The starting design was a 63-residue helical minibinder, modelled against a Sel1 repeat family protein from Streptomycetaceae.

Target sequence: MGIAVPSWRVFPEGVPDRELLERGDQAAEAGDLISAGNWYFHAKRRGSMEGRDKARGLRPQLEHLADQGNLDAKVLVAGLLLERGEDLSLAVSLLETAAEADVIEGMRELGFVLAGGIGVALNPGRANELYRAAAEAGDGYAAFNLAVNFYRGYGTGKSFREFAKWLQVAGDLGIPEACAVLGDQCAKKGLDDDSLQWYLRAAKSSHVPAMLVAARRYRDGIGTPIDPVQAVRWFLTPLDRGNGDGIHDALELASSMTVEQIREAGRLSGHLDEAELLLRGR

Starting binder sequence: RNLTPYFHILYYFLGDNSFALFLKIFFSDEDDEEKFQKLLEILKKEGKDNPIIKKVYEEVAKQ

The predicted pose of the binder on its target:
């Protein structure tokens, strides 16, 4: 096949949600609905409600493409059905068709429904075969799911070696959840420098829980010198998603920071208005 | 007691903060019964506002 690999197939590590949505919008405007849907799904999978809503908005057009035989559209339609818990047997049928044709995302998503028994009888052994095939083709989410199954011996024998291997593959691909698990594991071993670096990779891909962990590490000097500017930066960054869970901790830190430090954190987080509120409320 | 089918179901349906908490429980050194009770607490809390999670809670509670 002489077709170039679509840019959305590579996990967009470090790309903020706003840019993922812009890429989706540009693709939709150009009539490239497969790219649009996949960019919106990247945002949705990381927790973006706008990405979810925009992906849902493509459904009639994606259904038309799927009915015409487009395999990537079949995977996207199945994802929309699964999200709503609707027509689960149809979702599985669409994924089976795509996976049979070796569509990477189809193999991963079919593995997901087989592992969870969603619209189909549980078959964790087959799920692991599909996850392995997708992971070997570069799908980081499939690698992460396979790692989880080796950790528990689900559809396979327990294997710490295979768990560590596939977790590392997923983490190296920048999958935020894998990065968070690697960060946790480093912390358990007392490798606090390495632990923070893993959390920062997840945080830079808009993973809110990792942002808050990184913020606390900078606040408390764990794996880093104490750095209140970075701490407040990461306490504020969840506001990208309308998440205010870090604001109280940012306000507490602000009482011991200079005006210049608080404004720098506002700039780094992209939340200058909130930084001004911290100045007034300290 | 096998938490792994619930990992795959919940990965799709839990919000980020609750899934992150689930992952910490899933990979903790606690025994499976302690993990199961903590999972029940997450599901009960989240199920108040999410009908899909409420159905999962009801199925898990039957265990």
């Amino acid at each position: 096949m002489g077709i170039a690999v679509p840019s959305w197939r590579v996990f967009p590590e470090g790309v903020p949600d706003r840019e993922l949505l812009e890429r989706g919008d540009q693709a939709a405007e150009a009539g490239d609905l497969i790219s649009a849907g996949n960019w919106y799904f990247h945002a949705k999978r990381r927790g973006s409600m706008e990405g979810r809503d925009k992906a849902r908005g493509l459904r009639p057009q994606l259904e038309h493409l799927a009915d015409q035989g487009n395999l990537d559209a079949k995977v996207l339609v199945a994802g929309l059905l699964l999200e709503r818990g609707e027509d689960l047997s149809l979702a599985v049928s669409l994924l089976e068709t795509a996976a049979e044709a070796d569509v990477i995302e189809g193999m991963r998503e079919l593995g997901f429904v087989l592992a969870g028994g969603i619209g189909v009888a549980l078959n964790p052994g087959r799920a692991n075969e599909l996850y392995r095939a997708a992971a070997e083709a570069g799908d980081g989410y499939a690698a992460f799911n396979l790692a989880v199954n080796f950790y528990r011996g689900y559809g396979t024998g327990k294997s710490f070696r295979e768990f560590a291997k596939w977790l590392q593959v997923a983490g190296d691909l920048g999958i935020p959840e894998a990065c968070a698990v690697l960060g946790d594991q480093c912390a358990k071993k007392g490798l606090d420098d390495d632990s923070l670096q893993w959390y920062l990779r997840a945080a830079k891909s808009s993973h809110v829980p990792a942002m808050l962990v990184a913020a606390r590490r900078y606040r408390d000097g764990i794996g880093t010198p104490i750095d209140p500017v970075q701490a407040v930066r990461w306490f504020l960054t969840p506001l990208d998603r309308g998440n205010g869970d870090g604001i109280h901790d940012a306000l507490e830190l602000a009482s011991s920071m200079t005006v210049e430090q608080i404004r720098e954190a506002g700039r780094l987080s992209g939340h200058l208005d909130e930084a001004e509120l911290l100045l007034r409320g300290r | 007691r096998n938490l792994t089918p619930y990992f795959h179901i919940l990965y799709y349906f839990l919000g980020d903060n609750s899934f992150a908490l689930f992952l910490k429980i899933f990979f903790s050194d606690e025994d499976d019964e302690e993990k199961f009770q903590k999972l029940l607490e997450i599901l009960k809390k989240e199920g108040k506002d999410n009908p899909i999670i409420k159905k999962v809670y009801e199925e898990v509670a039957k265990q």

The binder sat on the target mainly through its first two helices. Helix 1 laid Phe7, His8 and Tyr12 along a surface rich in aromatic side chains. Helix 2 added nonpolar contacts through Phe26 and Phe27, and Asp32 in helix 3 paired with target Arg152. All structures were predicted, and every effect on binding was computed from them rather than measured.

## Mutant 1: His8Asn

The His8Asn mutant was predicted to bind worse than the starting design. Binder His8 had rested against target Ala115, Tyr131, Asn145 and Tyr154, with hydrogen bonds to Tyr131 and Asn149. The shorter asparagine may have failed to span this site, but no reliable pose emerged to show it. The starting sequence remained the working design.

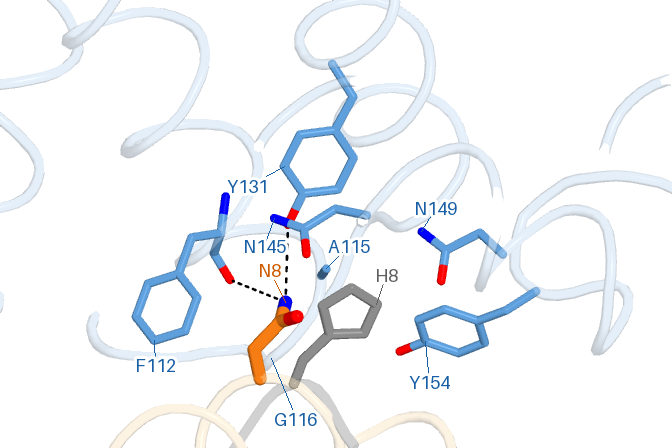
His8Asn near target Tyr131, Asn145 and Asn149, with the old side chain gray, the new one orange and target residues blue. Throughout, dashed lines are the polar contacts of just the one model drawn; some don't hold up in repeat predictions, and the text doesn't count them.

## Mutant 2: Phe19Met

Carrying Phe19Met, the binder was expected to attach far more firmly. Either side chain at this helix 2 position only grazed target Glu177. Elsewhere, binder Tyr11, Phe13 and Ile52 gained contacts with target Phe144, Leu82 and Gly85, respectively. Exchanging a rigid ring for a flexible chain perhaps let the binder settle more closely. Met19 entered the working design.

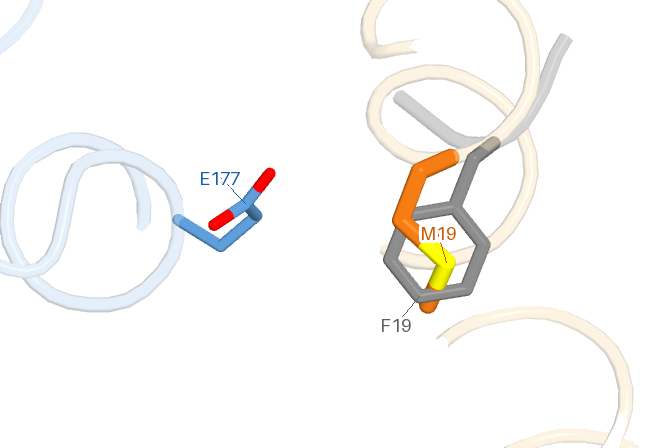
Phe19Met beside target Glu177.

## Mutant 3: His8Gln

Computed against the working design, His8Gln was strongly negative for binding. Glutamine kept the hydrogen bond to target Asn149 and reached Phe112, but gave up the bond to Tyr131 and the packing against Ala115 and Tyr154. In this setting, its amide seemed a poor substitute for the ring. His8 stayed.

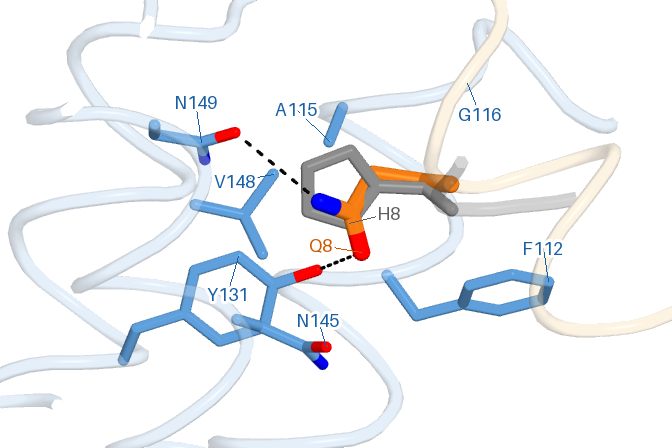
His8Gln among target Phe112, Tyr131, Asn145 and Asn149.

## Mutant 4: Asn17Ser

Asn17Ser made the binder more potent at binding, according to the prediction. In helix 2, asparagine had only brushed target Val208, Pro209, Asn243 and Asp245, and the smaller serine brushed all but Asp245. Such faint contacts did not explain the gain. Ser17 was carried forward with Met19.

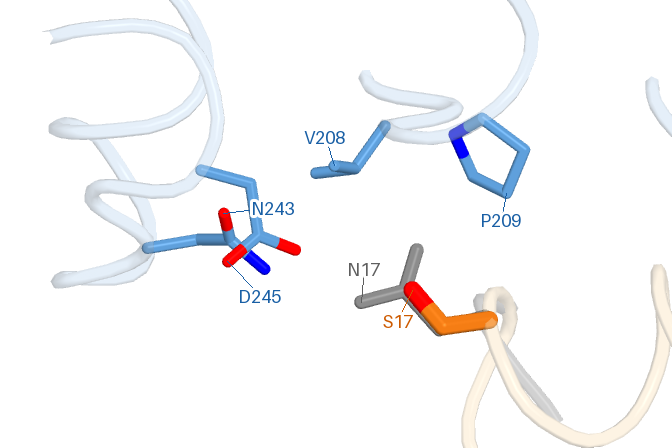
Asn17Ser near target Val208, Pro209, Asn243 and Asp245.

## Mutant 5: Leu3Tyr + Ile9Gly + Tyr11Val

For Leu3Tyr + Ile9Gly + Tyr11Val, predicted affinity fell sharply. Binder Tyr3, in a loop, gained a hydrogen bond to target Arg152. In helix 1, however, Gly9 scarcely reached target Gly116 and Ile118, and Val11 lost tyrosine's contacts with target Tyr141, Phe144 and Glu177. Glycine also tends to destabilize helices. The losses plausibly outweighed the new bond, and the set was dropped.

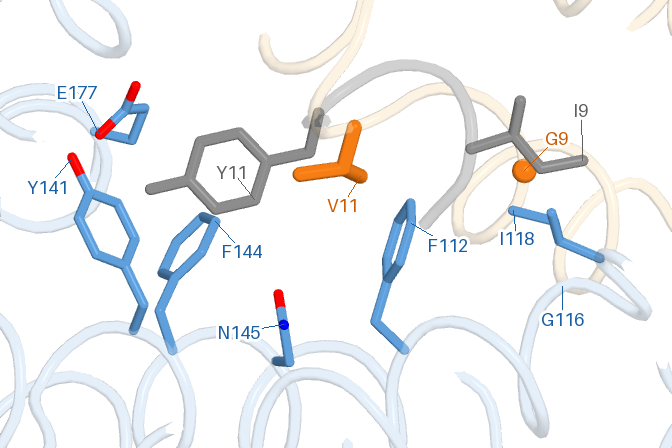
Tyr11Val and Ile9Gly with target Gly116, Ile118, Tyr141, Phe144 and Glu177.

## Mutant 6: Arg1Met + His8Asn + Asp16Tyr

The Arg1Met + His8Asn + Asp16Tyr mutant was predicted to bind far worse. Binder Arg1 had been peripheral, whereas Asp16 had hydrogen-bonded to the backbone of target Val208 and leaned on Pro209. The mutant could not be placed with confidence. His8Asn had already been unfavorable alone, but each replacement's share was unclear. None was kept.

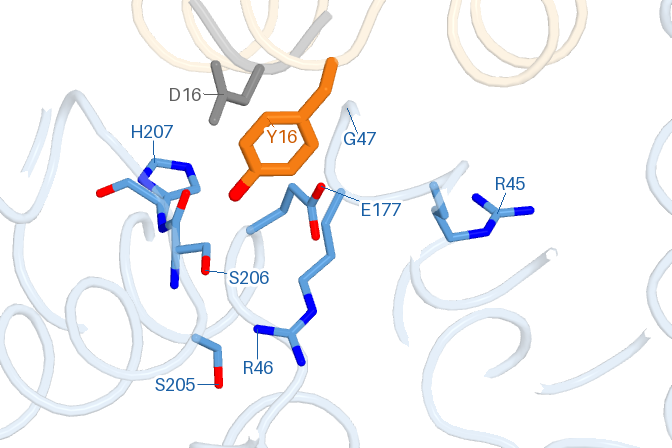
Asp16Tyr with target Arg45, Glu177, Ser206 and His207.

## Mutant 7: His8Gln

Carrying His8Gln, now alongside Ser17, the binder was expected to attach much less firmly. Glutamine hydrogen-bonded to target Tyr131, Asn145 and Asn149 but lacked histidine's packing against Ala115 and Tyr154. Binder Phe7 also lost touch with target Asn145, and binder Tyr12 with target Leu82. Richer hydrogen bonding apparently did not repay the lost packing, and the working design stood.

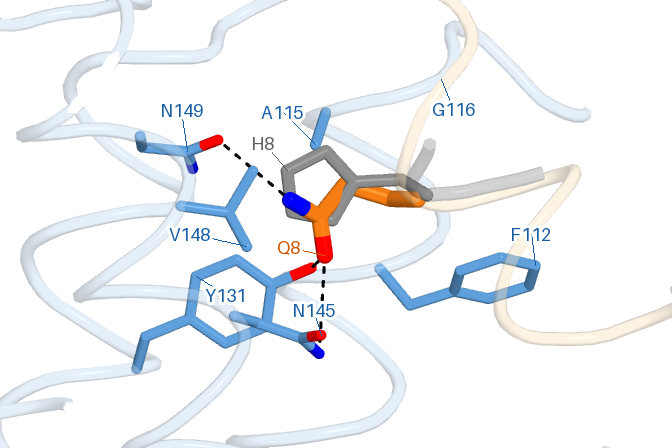
His8Gln with target Ala115, Tyr131, Asn145 and Asn149.

## Mutant 8: Asn2Glu + Tyr11Asp + Phe26Arg

The computed effect of Asn2Glu + Tyr11Asp + Phe26Arg on binding was strongly negative. Binder Asn2 had hardly met the target, but Tyr11 had packed against target Tyr141, Phe144 and Glu177, and binder Phe26 against target Val148, Tyr151 and Arg152. Removing these rings and putting like charges near Glu177 and Arg152 were plausible causes, though no dependable pose was obtained. The set was discarded.

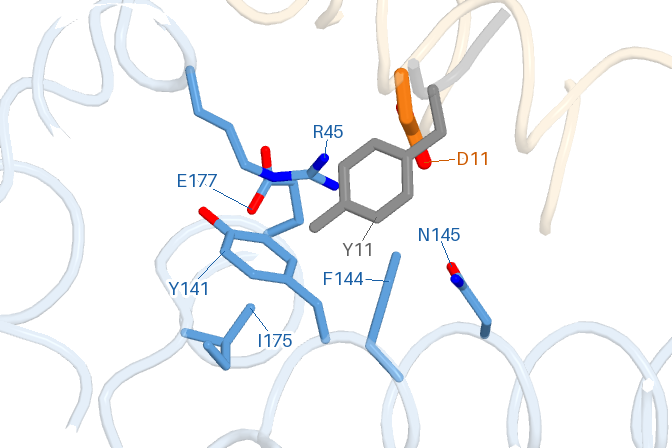
Tyr11Asp near target Tyr141, Phe144 and Glu177.

## Mutant 9: His8Gln + Tyr11Arg + Tyr12Arg

His8Gln + Tyr11Arg + Tyr12Arg left the modelled binder less potent at binding. Binder Arg12 formed a salt bridge with target Glu109, but both new arginines lay near the positive charge of target Arg45. Binder Gln8 made no hydrogen bonds to the target, and position 11 traded its bond to target Glu177 for one to Asn145. Repulsion and lost bonds may both have contributed. The working design was unchanged.

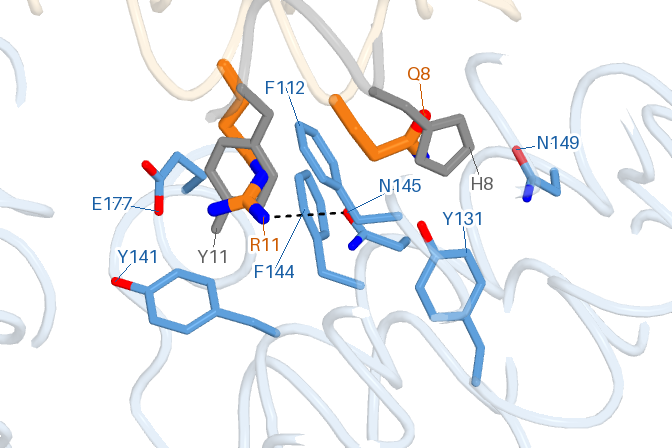
His8Gln and Tyr11Arg among target Phe112, Tyr141, Phe144, Asn145 and Glu177.

## Mutant 10: Asp16Leu

For Asp16Leu, predicted affinity fell steeply. Leucine had no side-chain oxygen to accept the hydrogen bond from the backbone of target Val208, and no trustworthy pose was found. This single replacement suggested that the aspartate helped anchor helix 2, consistent with the mutant containing Asp16Tyr. Asp16 was retained.

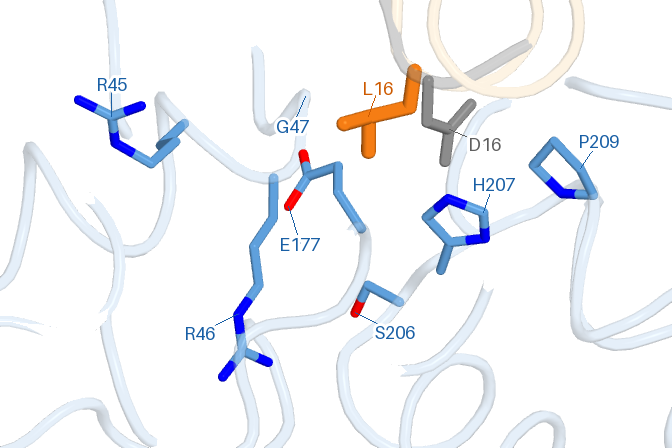
Asp16Leu with target Ser206, His207 and Pro209.

## Mutant 11: Phe7Tyr + Phe26Val + Ile52Leu

The Phe7Tyr + Phe26Val + Ile52Leu mutant was predicted to bind far worse. Binder Tyr7 hydrogen-bonded to target Asn145 but left Phe144 and Val148. The smaller binder Val26 lost target Val148 and Tyr151, while Leu52 in binder helix 4 only skimmed target Gly85 and Leu88. Binder Asp32 also lost its salt bridge. Reduced nonpolar packing was a likely cause, though no replacement was tested alone. All were dropped.

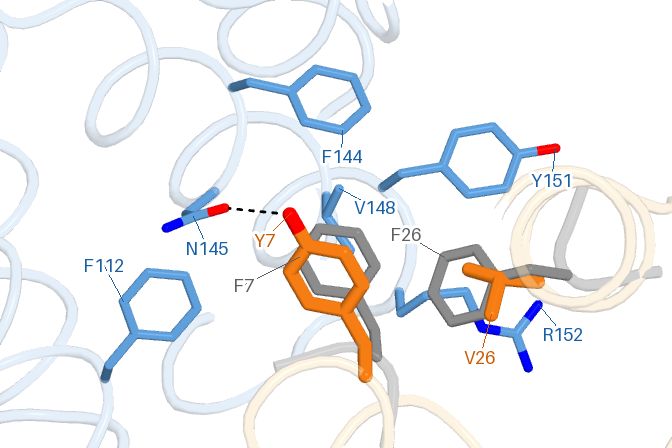
Phe7Tyr and Phe26Val with target Phe144, Asn145, Val148, Tyr151 and Arg152.

## Mutant 12: His8Thr

Carrying His8Thr, the binder was expected to hold the target far less firmly. Threonine packed only against target Phe112, without histidine's hydrogen bonds, and neighboring binder Phe7 lost target Phe144 and Asn145. Like asparagine, threonine was probably too short for this polar site, and it was not adopted.

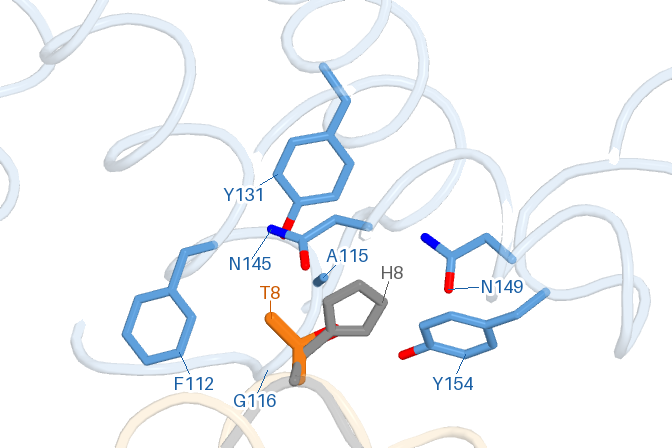
His8Thr near target Phe112, Tyr131 and Asn149.

## Mutant 13: Thr4Tyr

Computed against the working design, Thr4Tyr was strongly unfavorable for binding. At the start of helix 1, tyrosine touched target Arg152 and Tyr154, as threonine had. Yet binder Phe7 lost target Phe144 and Asn145, and binder His8 exchanged target Tyr154 for Phe112. The bulky ring may have nudged the helix out of position. Thr4 stayed.

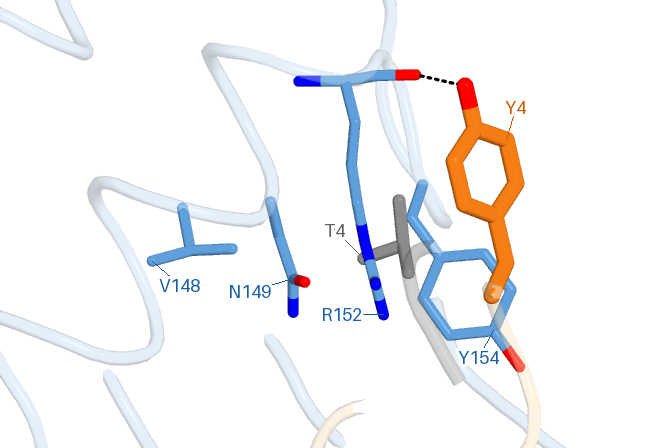
Thr4Tyr beside target Arg152 and Tyr154.

## Mutant 14: His8Gln + Tyr12Arg + Asp32Glu

His8Gln + Tyr12Arg + Asp32Glu rendered the binder more potent at binding in the prediction. Binder Gln8 hydrogen-bonded to target Tyr131, Asn145 and Asn149, as in mutant 7, but now also packed against Ala115 and Tyr131. Binder Arg12 turned tyrosine's hydrogen bond with target Glu109 into a salt bridge and stayed against Phe112, despite nearby target Arg45 and Arg108. Binder Glu32 preserved the salt bridge to target Arg152.

Since His8Gln alone had been strongly unfavorable, its companions appeared to compensate for it or improve its fit, though neither could be credited individually. The whole set joined the working design.

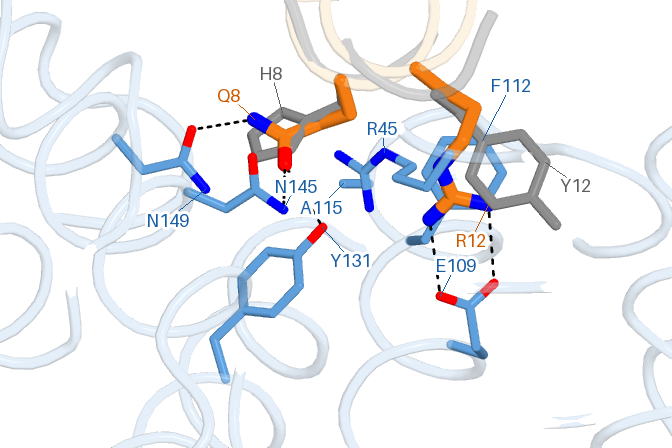
His8Gln and Tyr12Arg among target Arg45, Glu109, Phe112, Tyr131 and Asn149.

## Mutant 15: Ile9Val

For Ile9Val, predicted affinity fell relative to the working design. Binder Ile9 had reached Ile118 in a target loop, whereas valine, one carbon smaller, met target Phe112 instead. The longer nonpolar reach seemed to matter, and Ile9 was kept.

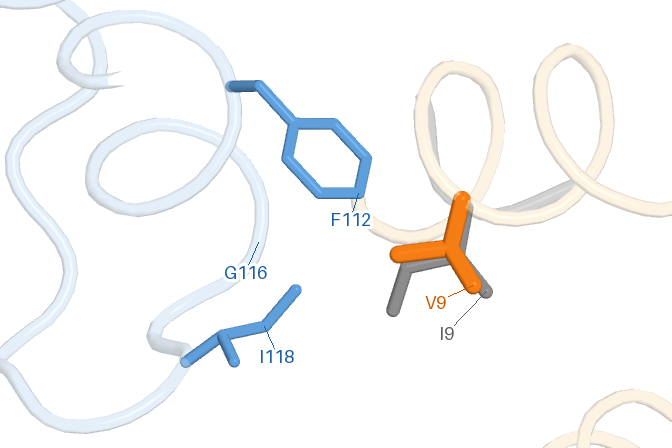
Ile9Val with target Phe112, Gly116 and Ile118.

## The resulting design and what the target favored

The best design was mutant 14, carrying His8Gln + Tyr12Arg + Asn17Ser + Phe19Met + Asp32Glu. It had a confidently modelled interface and was predicted to bind far better than the start.

Final binder sequence: RNLTPYFQILYRFLGDSSMALFLKIFFSDEDEEEKFQKLLEILKKEGKDNPIIKKVYEEVAKQ

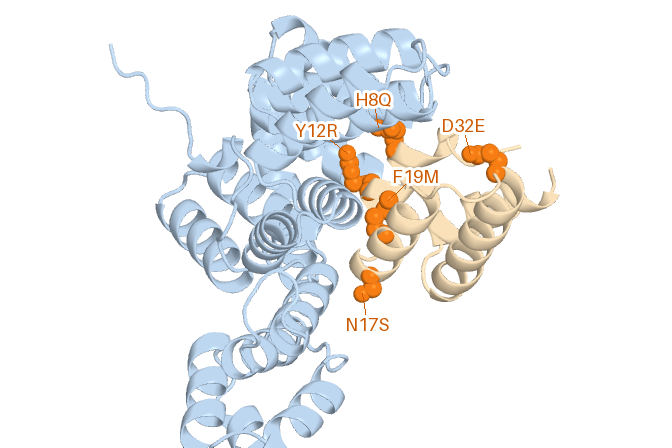
The whole final complex, with the target pale blue, the binder pale orange and side chains that differ from the start as orange spheres.

In binder helix 1, the predictions favored a compact Thr4, an isoleucine at 9 reaching target Ile118, and a polar side chain at 8 long enough to bond with target Tyr131 and Asn149. Histidine served there, while glutamine was favored only together with Arg12 and Glu32, which paired with target Glu109 and Arg152. Aromatic Phe7, Tyr11 and Phe26 covered the target surface around Phe144 and Val148, although the evidence for them came from combined replacements.

In helix 2, the predictions favored Asp16, which ended up bonded to the backbone of target Val208 and paired with Arg241. They also favored Ser17 and Met19, despite little direct contact. Binder Lys24, paired with target Asp184, and binder Phe27, set against target Tyr151, Phe163 and Val181, were never varied.

The changes to avoid, by these predictions, were shorter side chains at binder positions 8 and 9, bulk at 4, a hydrophobic residue at 16 and, less certainly, small or charged residues in place of the rings at 11 and 26.